# A minibinder on the sheet of a DUF1795 protein

The target is a DUF1795 domain-containing protein from Acetobacteraceae. Its binding site is a face of β-strands, bordered by loops and a helix, where hydrophobic side chains lie among polar ones.

Target sequence: MTYRIPGFSLDLPEGTQDHSVLAFTLTPDEGQVFSIVVTRSPLPDGSGLTDYVSEAITTRETNGEGYALSWKKPYLHEGVEGFITAGTLESADSRADERRLYLLAGKTVLVMAALAQGMFTQSQLDALNGFIKGFHPDKTGENV

Starting 64-residue minibinder: SNYNGTRDYLQPFKSRVEAKNVGLLIIPYYRPKLGKGKKLIVKVFEQDGKWWAEAWEVAKDYPN

Folding the sequences together gives this model.
């Protein structure tokens, strides 16, 4: 498996677990920059994506971090099934608006999480949508 | 591991907002490692002309 980022690449041994986290700053056409973080987590054996997302939401709403779910929708991205959620994070001195896209690629849950301070503006949503459109999950090839 | 000011998140950022946003976004990824009755909060600070985020493991009633 070849791992590529700016500045270097790696040829990883078989069985290597990739625990990397990717962070991006997006610049909308107007207004404040916002952030995206991409992570990967294994789907627990015997669990489906629906249960994974529901448990993640429940944990966040009950763990005291100020999260509140706004909505959850099924999402299909380039043939990969998923969910997209919207929620808010509130603290004493700030409020942030979040989107999370969960995609199930084989046994891996890909999570693309975006956060803007205040509420997402339309310019920020346009940039987010552009990022999502350019995000191409690797499908395990059966058509080699 | 998980008490008072770990700096193990990511590369530093050029702005406070970026460090805060990324810190807040990544908490759910690390959540499974917490002890019972605890949560993660994000603290940001400036060092060496860059902005860093730390996760602090605190009691659930600690202010966000």
């Amino acid at each position: 498996m070849t791992y590529r980022i700016p500045g270097f690449s790696l040829d990883l041994p078989e069985g290597t677990q990739d625990h990397s986290v990717l962070a991006f700053t997006l610049t909308p056409d107007e207004g404040q920059v916002f952030s995206i973080v991409v992570t990967r987590s294994p789907l627990p054996d015997g669990s489906g994506l629906t249960d994974y997302v529901s448990e993640a939401i429940t944990t966040r709403e009950t763990n005291g971090e100020g999260y509140a779910l706004s909505w959850k929708k099924p999402y299909l991205h380039e043939g990969v099934e998923g969910f997209i959620t919207a929620g808010t994070l509130e603290s004493a001195d700030s409020r942030a608006d979040e989107r999370r896209l969960y995609l199930l690629a084989g046994k891996t849950v890909l999570v693309m999480a975006a956060l803007a301070q205040g509420m997402f503006t339309q310019s920020q949503l346009d940039a987010l949508n552009g990022f999502i459109k350019g995000f191409h999950p690797d499908k395990t090839g059966e058509n080699v | 591991s998980n008490y008072n000011g770990t700096r193990d998140y990511l590369q530093p950022f050029k702005s406070r907002v970026e460090a805060k946003n990324v810190g807040l976004l990544i908490i759910p990824y690390y959540r499974p490692k917490l002890g019972k009755g605890k949560k993660l909060i994000v603290k940001v600070f400036e060092q060496d002309g860059k902005w860093w985020a730390e996760a602090w493991e605190v009691a659930k009633d600690y202010p966000n």

All structures and outcomes described here are computed predictions, unverified by measurement. Each mutant is made from and compared with the reference, the best design so far, which is initially the starting sequence. Substitutions always refer to the binder.

## The binder's helix and the target's strands

Predicted binding after E18R and R31Y deteriorates sharply. In the reference, the binder's helix uses Glu18 to hydrogen-bond with target Thr25 and Arg31 to touch target Asn63. The mutant cannot be placed reliably, so its contacts are unknown. Reversing the charge at position 18 may cost the hydrogen bond, but either substitution could be responsible.

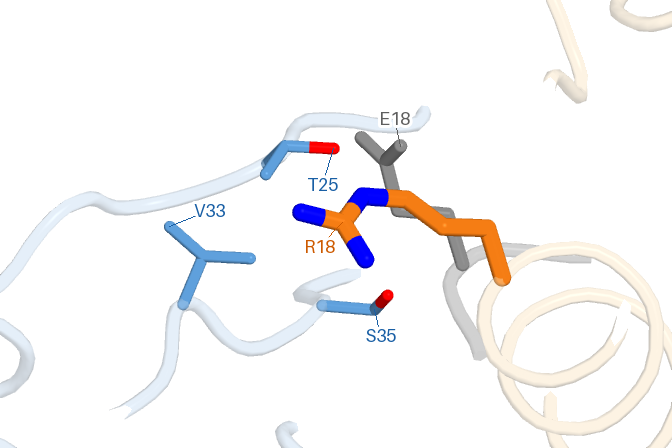
E18R is shown near target Thr25, Val33 and Ser35, with the old side chain gray, the new one orange and target residues blue. Each close-up shows one of several predicted models, with close polar atoms joined by dashes; the text follows the consensus of the predictions, so the two can differ.

Modelled binding after L25Q and K39R is greatly reduced. Binder Leu25 nestles among target Ser35, Ile36, Val37, Glu98, Ala113, Ala114 and Leu115, while Lys39, on the binder's second strand, hydrogen-bonds to the backbone of target Gly64. No dependable pose emerges. Glutamine probably suits Leu25's largely nonpolar surroundings poorly, since burying an amide means stripping away its water.

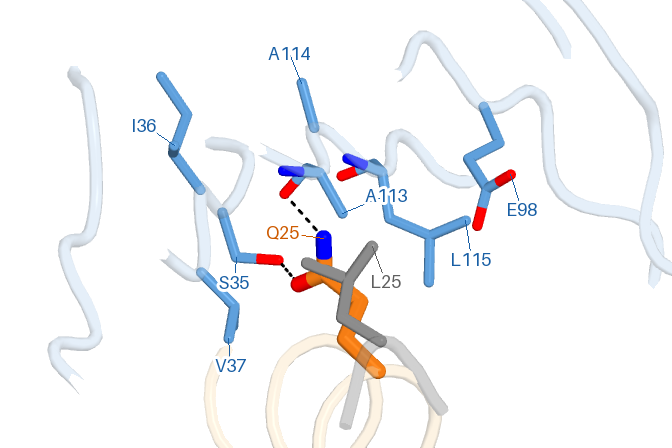
L25Q is shown with target Val37, Ala113 and Leu115.

For N21W and Y29V, the predicted consequence for complex formation is a large loss. On the reference helix, Asn21 touches target Ser35 and Leu115 and hydrogen-bonds to Gln117. Binder Tyr29 lies against target Val21 and Thr39 and bonds to the His19 backbone. The new arrangement is uncertain, but tryptophan may be too bulky, and valine lacks tyrosine's reach and hydroxyl.

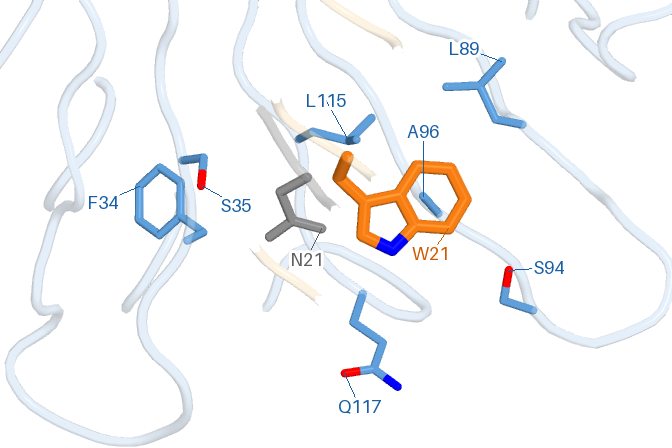
N21W is shown with target Ser35, Leu115 and Gln117.

Computed binding after N21Q and K39Y deteriorates. Glutamine keeps the amide of binder Asn21 but adds a carbon, which could misalign it with target Gln117. Tyrosine removes the flexible amine that binder Lys39 offers target Gly64. Without a trustworthy pose, both explanations remain inferences.

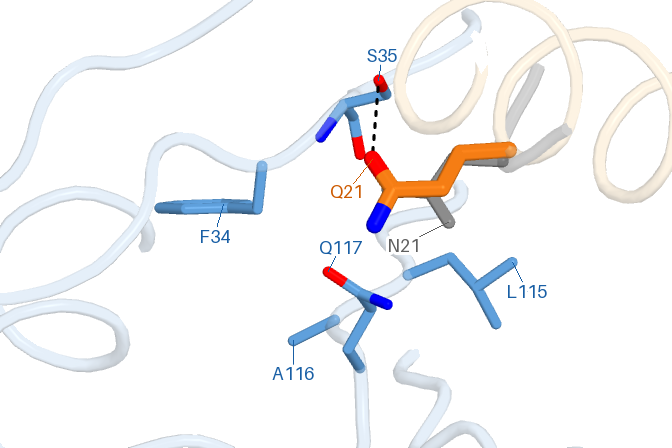
N21Q is shown beside target Ser35, Leu115 and Gln117.

## The helix, the tail and the target's loops

After E18Q and N64K, binding is expected to be much reduced. Glutamine removes the negative charge facing target Thr25. Lysine replaces Asn64, the binder's last residue, which bonds to the backbone of target Gly64 and touches Glu65 and Ser91. The mutant has no clear placement, and either polar contact might be disturbed.

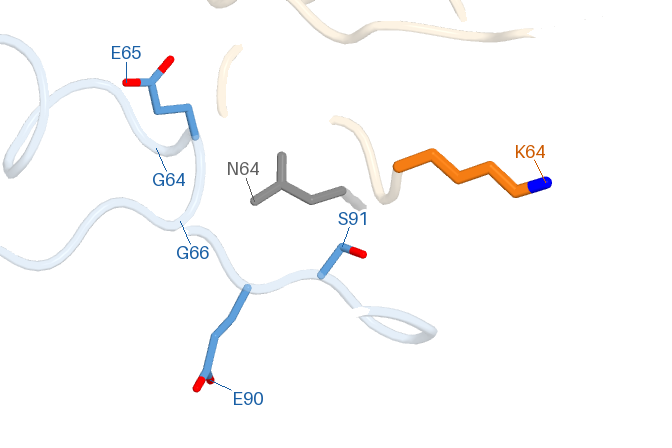
N64K is overlaid on the earlier design's pose, near target Gly64, Glu65 and Ser91.

L25I and K39R bring a predicted loss in complex formation. Isoleucine is as hydrophobic as leucine but branches closer to the backbone, so it may fit less well between target Val37 and Leu115. Its actual packing is unresolved. The loss is milder than with L25Q, which was also paired with K39R, suggesting that this position prefers a nonpolar side chain.

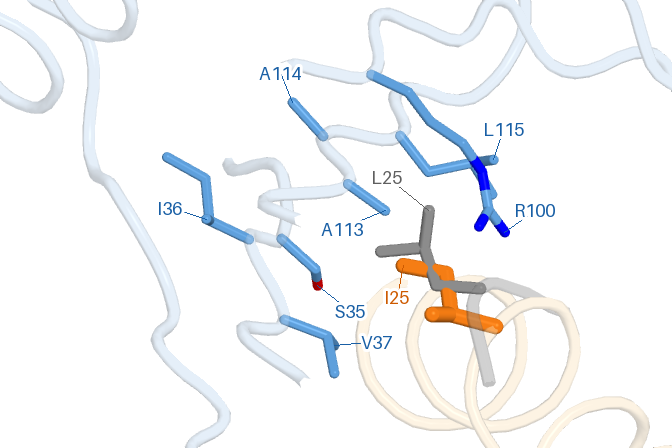
L25I is shown among target Val37, Ala113 and Leu115.

Predicted binding after P28A and N64D weakens. Pro28, late in the binder's helix, rests against target Arg60 and Arg100, and alanine offers them less surface. Aspartate adds a negative charge where the tail meets target Glu65. Either might hurt, but the modelled complex is too uncertain to tell.

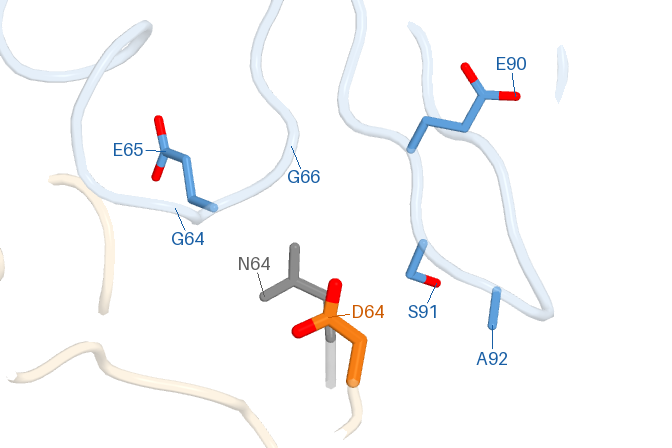
N64D is shown near target Gly64, Glu65 and Ser91.

Modelled binding after V17Q and R31T is essentially unchanged. On the binder's helix, Val17 only grazes target Gln117, whereas the longer Gln17 packs against it. Binder Thr31 gives up arginine's packing on target Asn63 and merely brushes Thr59 and Asn63. The effects may cancel, or both may be small. The starting design remains the reference.

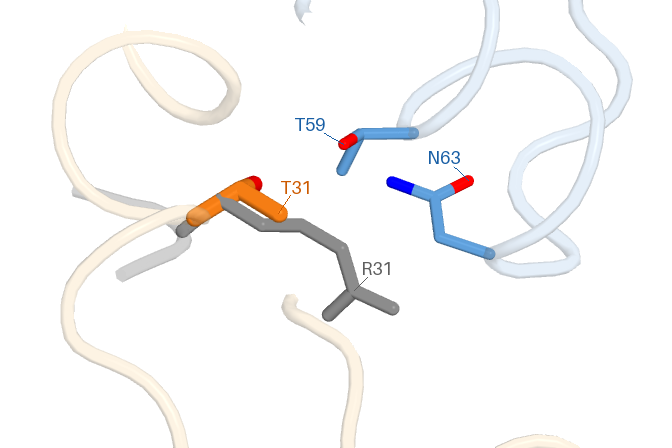
R31T is shown with target Thr59 and Asn63.

For P28L and N64L, the computed consequence is a large loss of binding. Leucine may crowd target Arg60 and Arg100 where the compact proline fits, and at the tail it replaces a polar amide beside target Gly64 and Glu65. There is no reliable pose against which to check either idea.

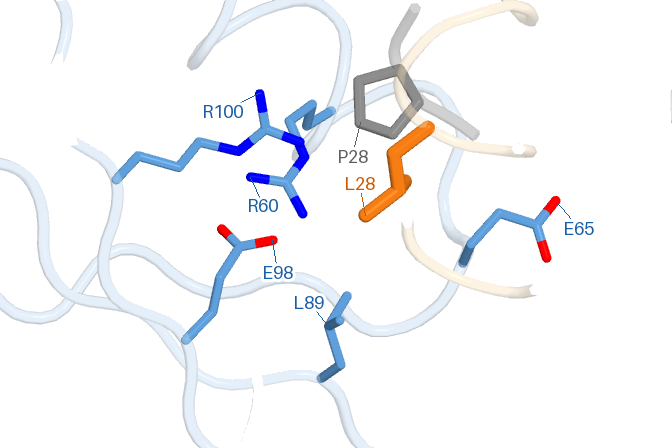
P28L is shown with target Arg60, Glu98 and Arg100.

Predicted binding after E18L and K60L deteriorates. Leucine's side chain cannot reproduce the hydrogen bond from binder Glu18 to target Thr25. It may also be a poorer neighbor for target Asn63 than Lys60, in the binder's final loop. Where the two leucines settle is unclear.

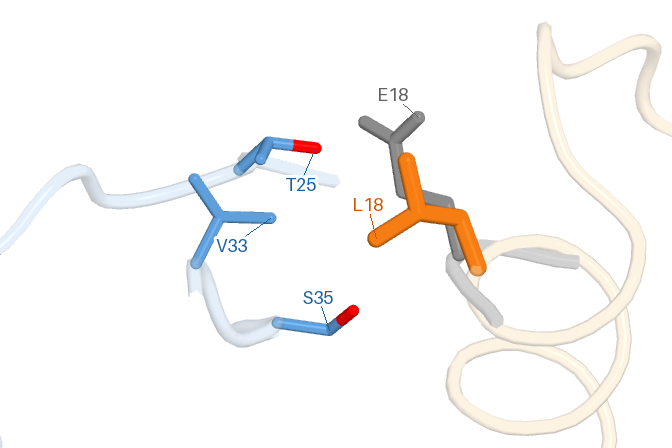
E18L is shown beside target Thr25, Val33 and Ser35.

After G23A and N64D, binding is expected to be greatly improved, and this mutant becomes the reference. Binder position 23 makes no lasting target contact as glycine or alanine, and Asp64 gives up the contacts of Asn64. The pose shifts: binder Lys39 and Lys60 leave target Gly64 and Asn63. Meanwhile, binder Phe13 comes to rest on target Ala23, and binder Lys20 and Asn21 gain hydrogen bonds to target Ser94 and Ser35, respectively.

Alanine favors helices more than glycine does, so it may steady the binding helix, while aspartate may help release the tail. Neither is tested alone, although the earlier loss with P28A shows that N64D does not guarantee a gain.

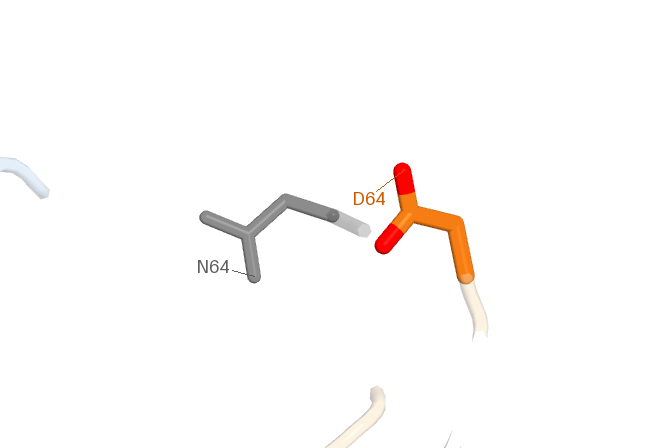
N64D is shown with the earlier binder overlaid on the mutant's pose and no target residue close enough to draw.

## The helix and the binder's first strand

P28H and Y29F bring a large predicted loss in complex formation. Histidine puts a bigger ring where binder Pro28 meets target Arg60 and Arg100. Phenylalanine could in principle preserve the packing of binder Tyr29 on target Val21 and Thr39, and the reference already lacks the bond to target His19. That casts suspicion on histidine, though the mutant yields no convincing pose and the hydroxyl may still matter.

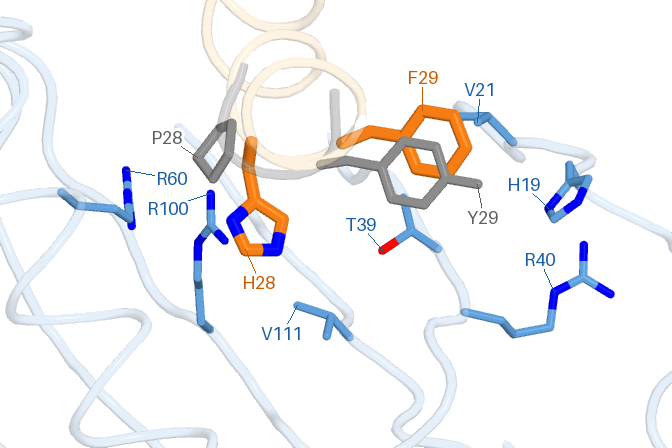
Y29F and P28H are shown with target Val21, Thr39, Arg60 and Arg100.

Computed binding after K20H and L25Y deteriorates sharply. Histidine may not reach target Ser94 as binder Lys20 does, and tyrosine is probably too large for the space by target Val37, Ala113 and Leu115. The mutant's own contacts cannot be established.

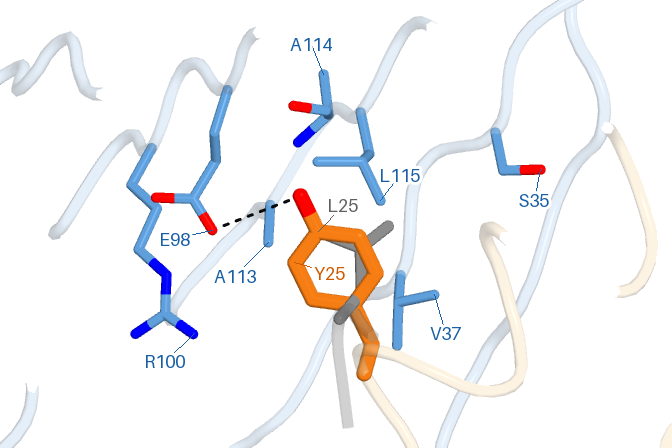
L25Y is shown among target Val37, Ala113 and Leu115.

Modelled binding after D8L and Y62E is improved, and both substitutions pass into the reference. Position 8 lies on the binder's first strand and position 62 in its final loop. Neither touches the target consistently before or after, so contacts do not explain the gain. An effect on the binder's own fold is possible.

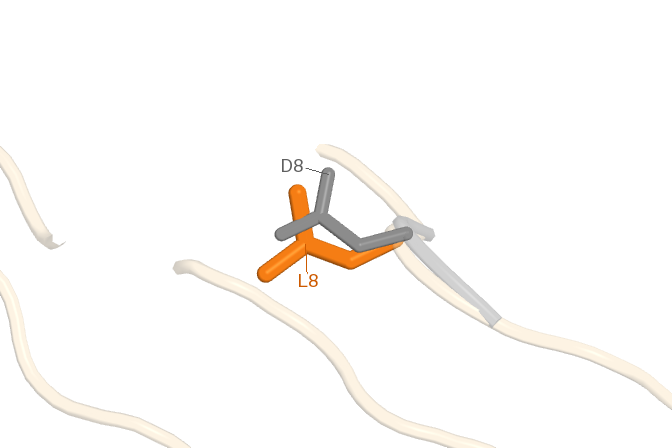
D8L is shown with no target residue near enough to draw.

For F13Q and Y30R, the predicted consequence is a large loss of binding. Phe13, on the binder's first strand, covers target Ala23, while Tyr30 on its helix only skims target Val21. The mutant's placement is uncertain, but trading two aromatic rings for polar side chains could weaken this hydrophobic edge or the binder's fold.

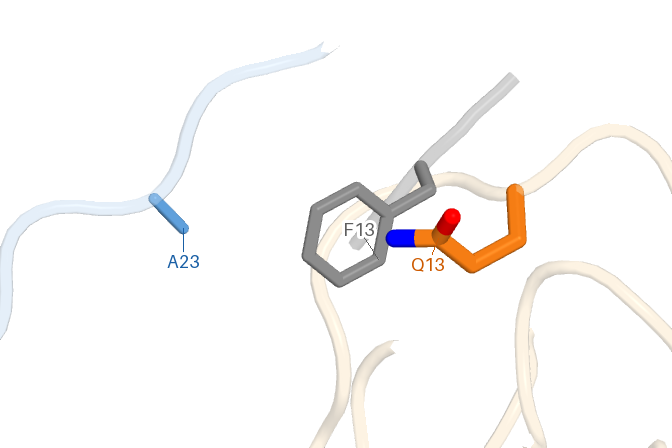
F13Q is shown beside target Ala23.

Predicted binding after Y9W and N21Y falls steeply. Tyr9, on the binder's first strand, touches target Val21, but Trp9 finds no stable contact. Binder Tyr21 packs against target Ala96, Leu115, Ala116 and Gln117, yet loses asparagine's hydrogen bonds to Ser35 and Gln117. The new packing apparently cannot make up for what the two positions lose.

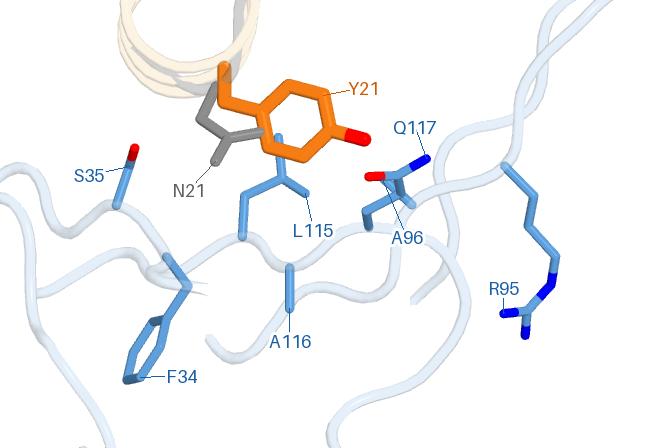
N21Y is shown with target Ser35, Ala96, Leu115 and Gln117.

## The interface as a whole

The best design carries D8L, G23A, Y62E and N64D, and is predicted to bind far better than the starting one. None of these four residues keeps a steady contact with the target.

Final sequence: SNYNGTRLYLQPFKSRVEAKNVALLIIPYYRPKLGKGKKLIVKVFEQDGKWWAEAWEVAKDEPD

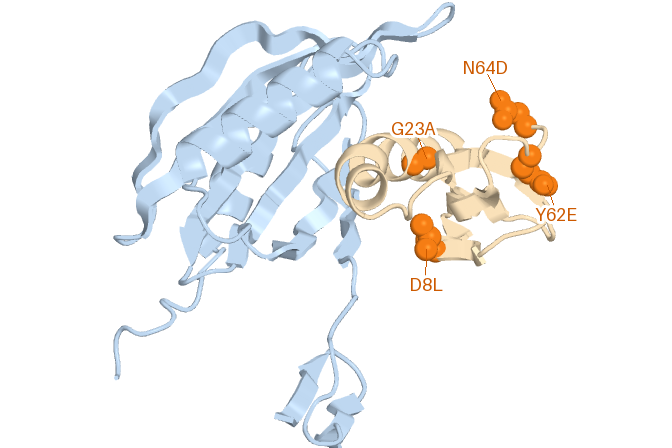
The final complex is shown with the target pale blue, the binder pale orange and side chains that differ from the start as orange spheres.

The predictions favor a helix that lays medium-sized hydrophobic side chains on the target's strands. Binder Leu25 is central, fitting among target Val37, Ala113 and Leu115 while its backbone bonds to Arg100. Binder Val22, Leu24 and Ile26 extend this patch. At its edges, the binder's aromatic Tyr9, Phe13 and Tyr29 cover target Val21, Ala23 and Thr39, and its compact Pro28 meets target Arg60 and Arg100.

They also favor polar side chains of matching reach: binder Glu18 for target Thr25, Lys20 for target Ser94, and Asn21 for target Ser35 and Gln117. Helix-friendly alanine at binder position 23 is worth keeping with the other three substitutions, whereas the tail's original contacts appear dispensable in the shifted pose.

The predictions disfavor larger residues at binder positions 21 and 28, polar, β-branched or aromatic replacements for Leu25, and loss of Glu18. Because every mutant carries two substitutions, these preferences are inferences for any single position.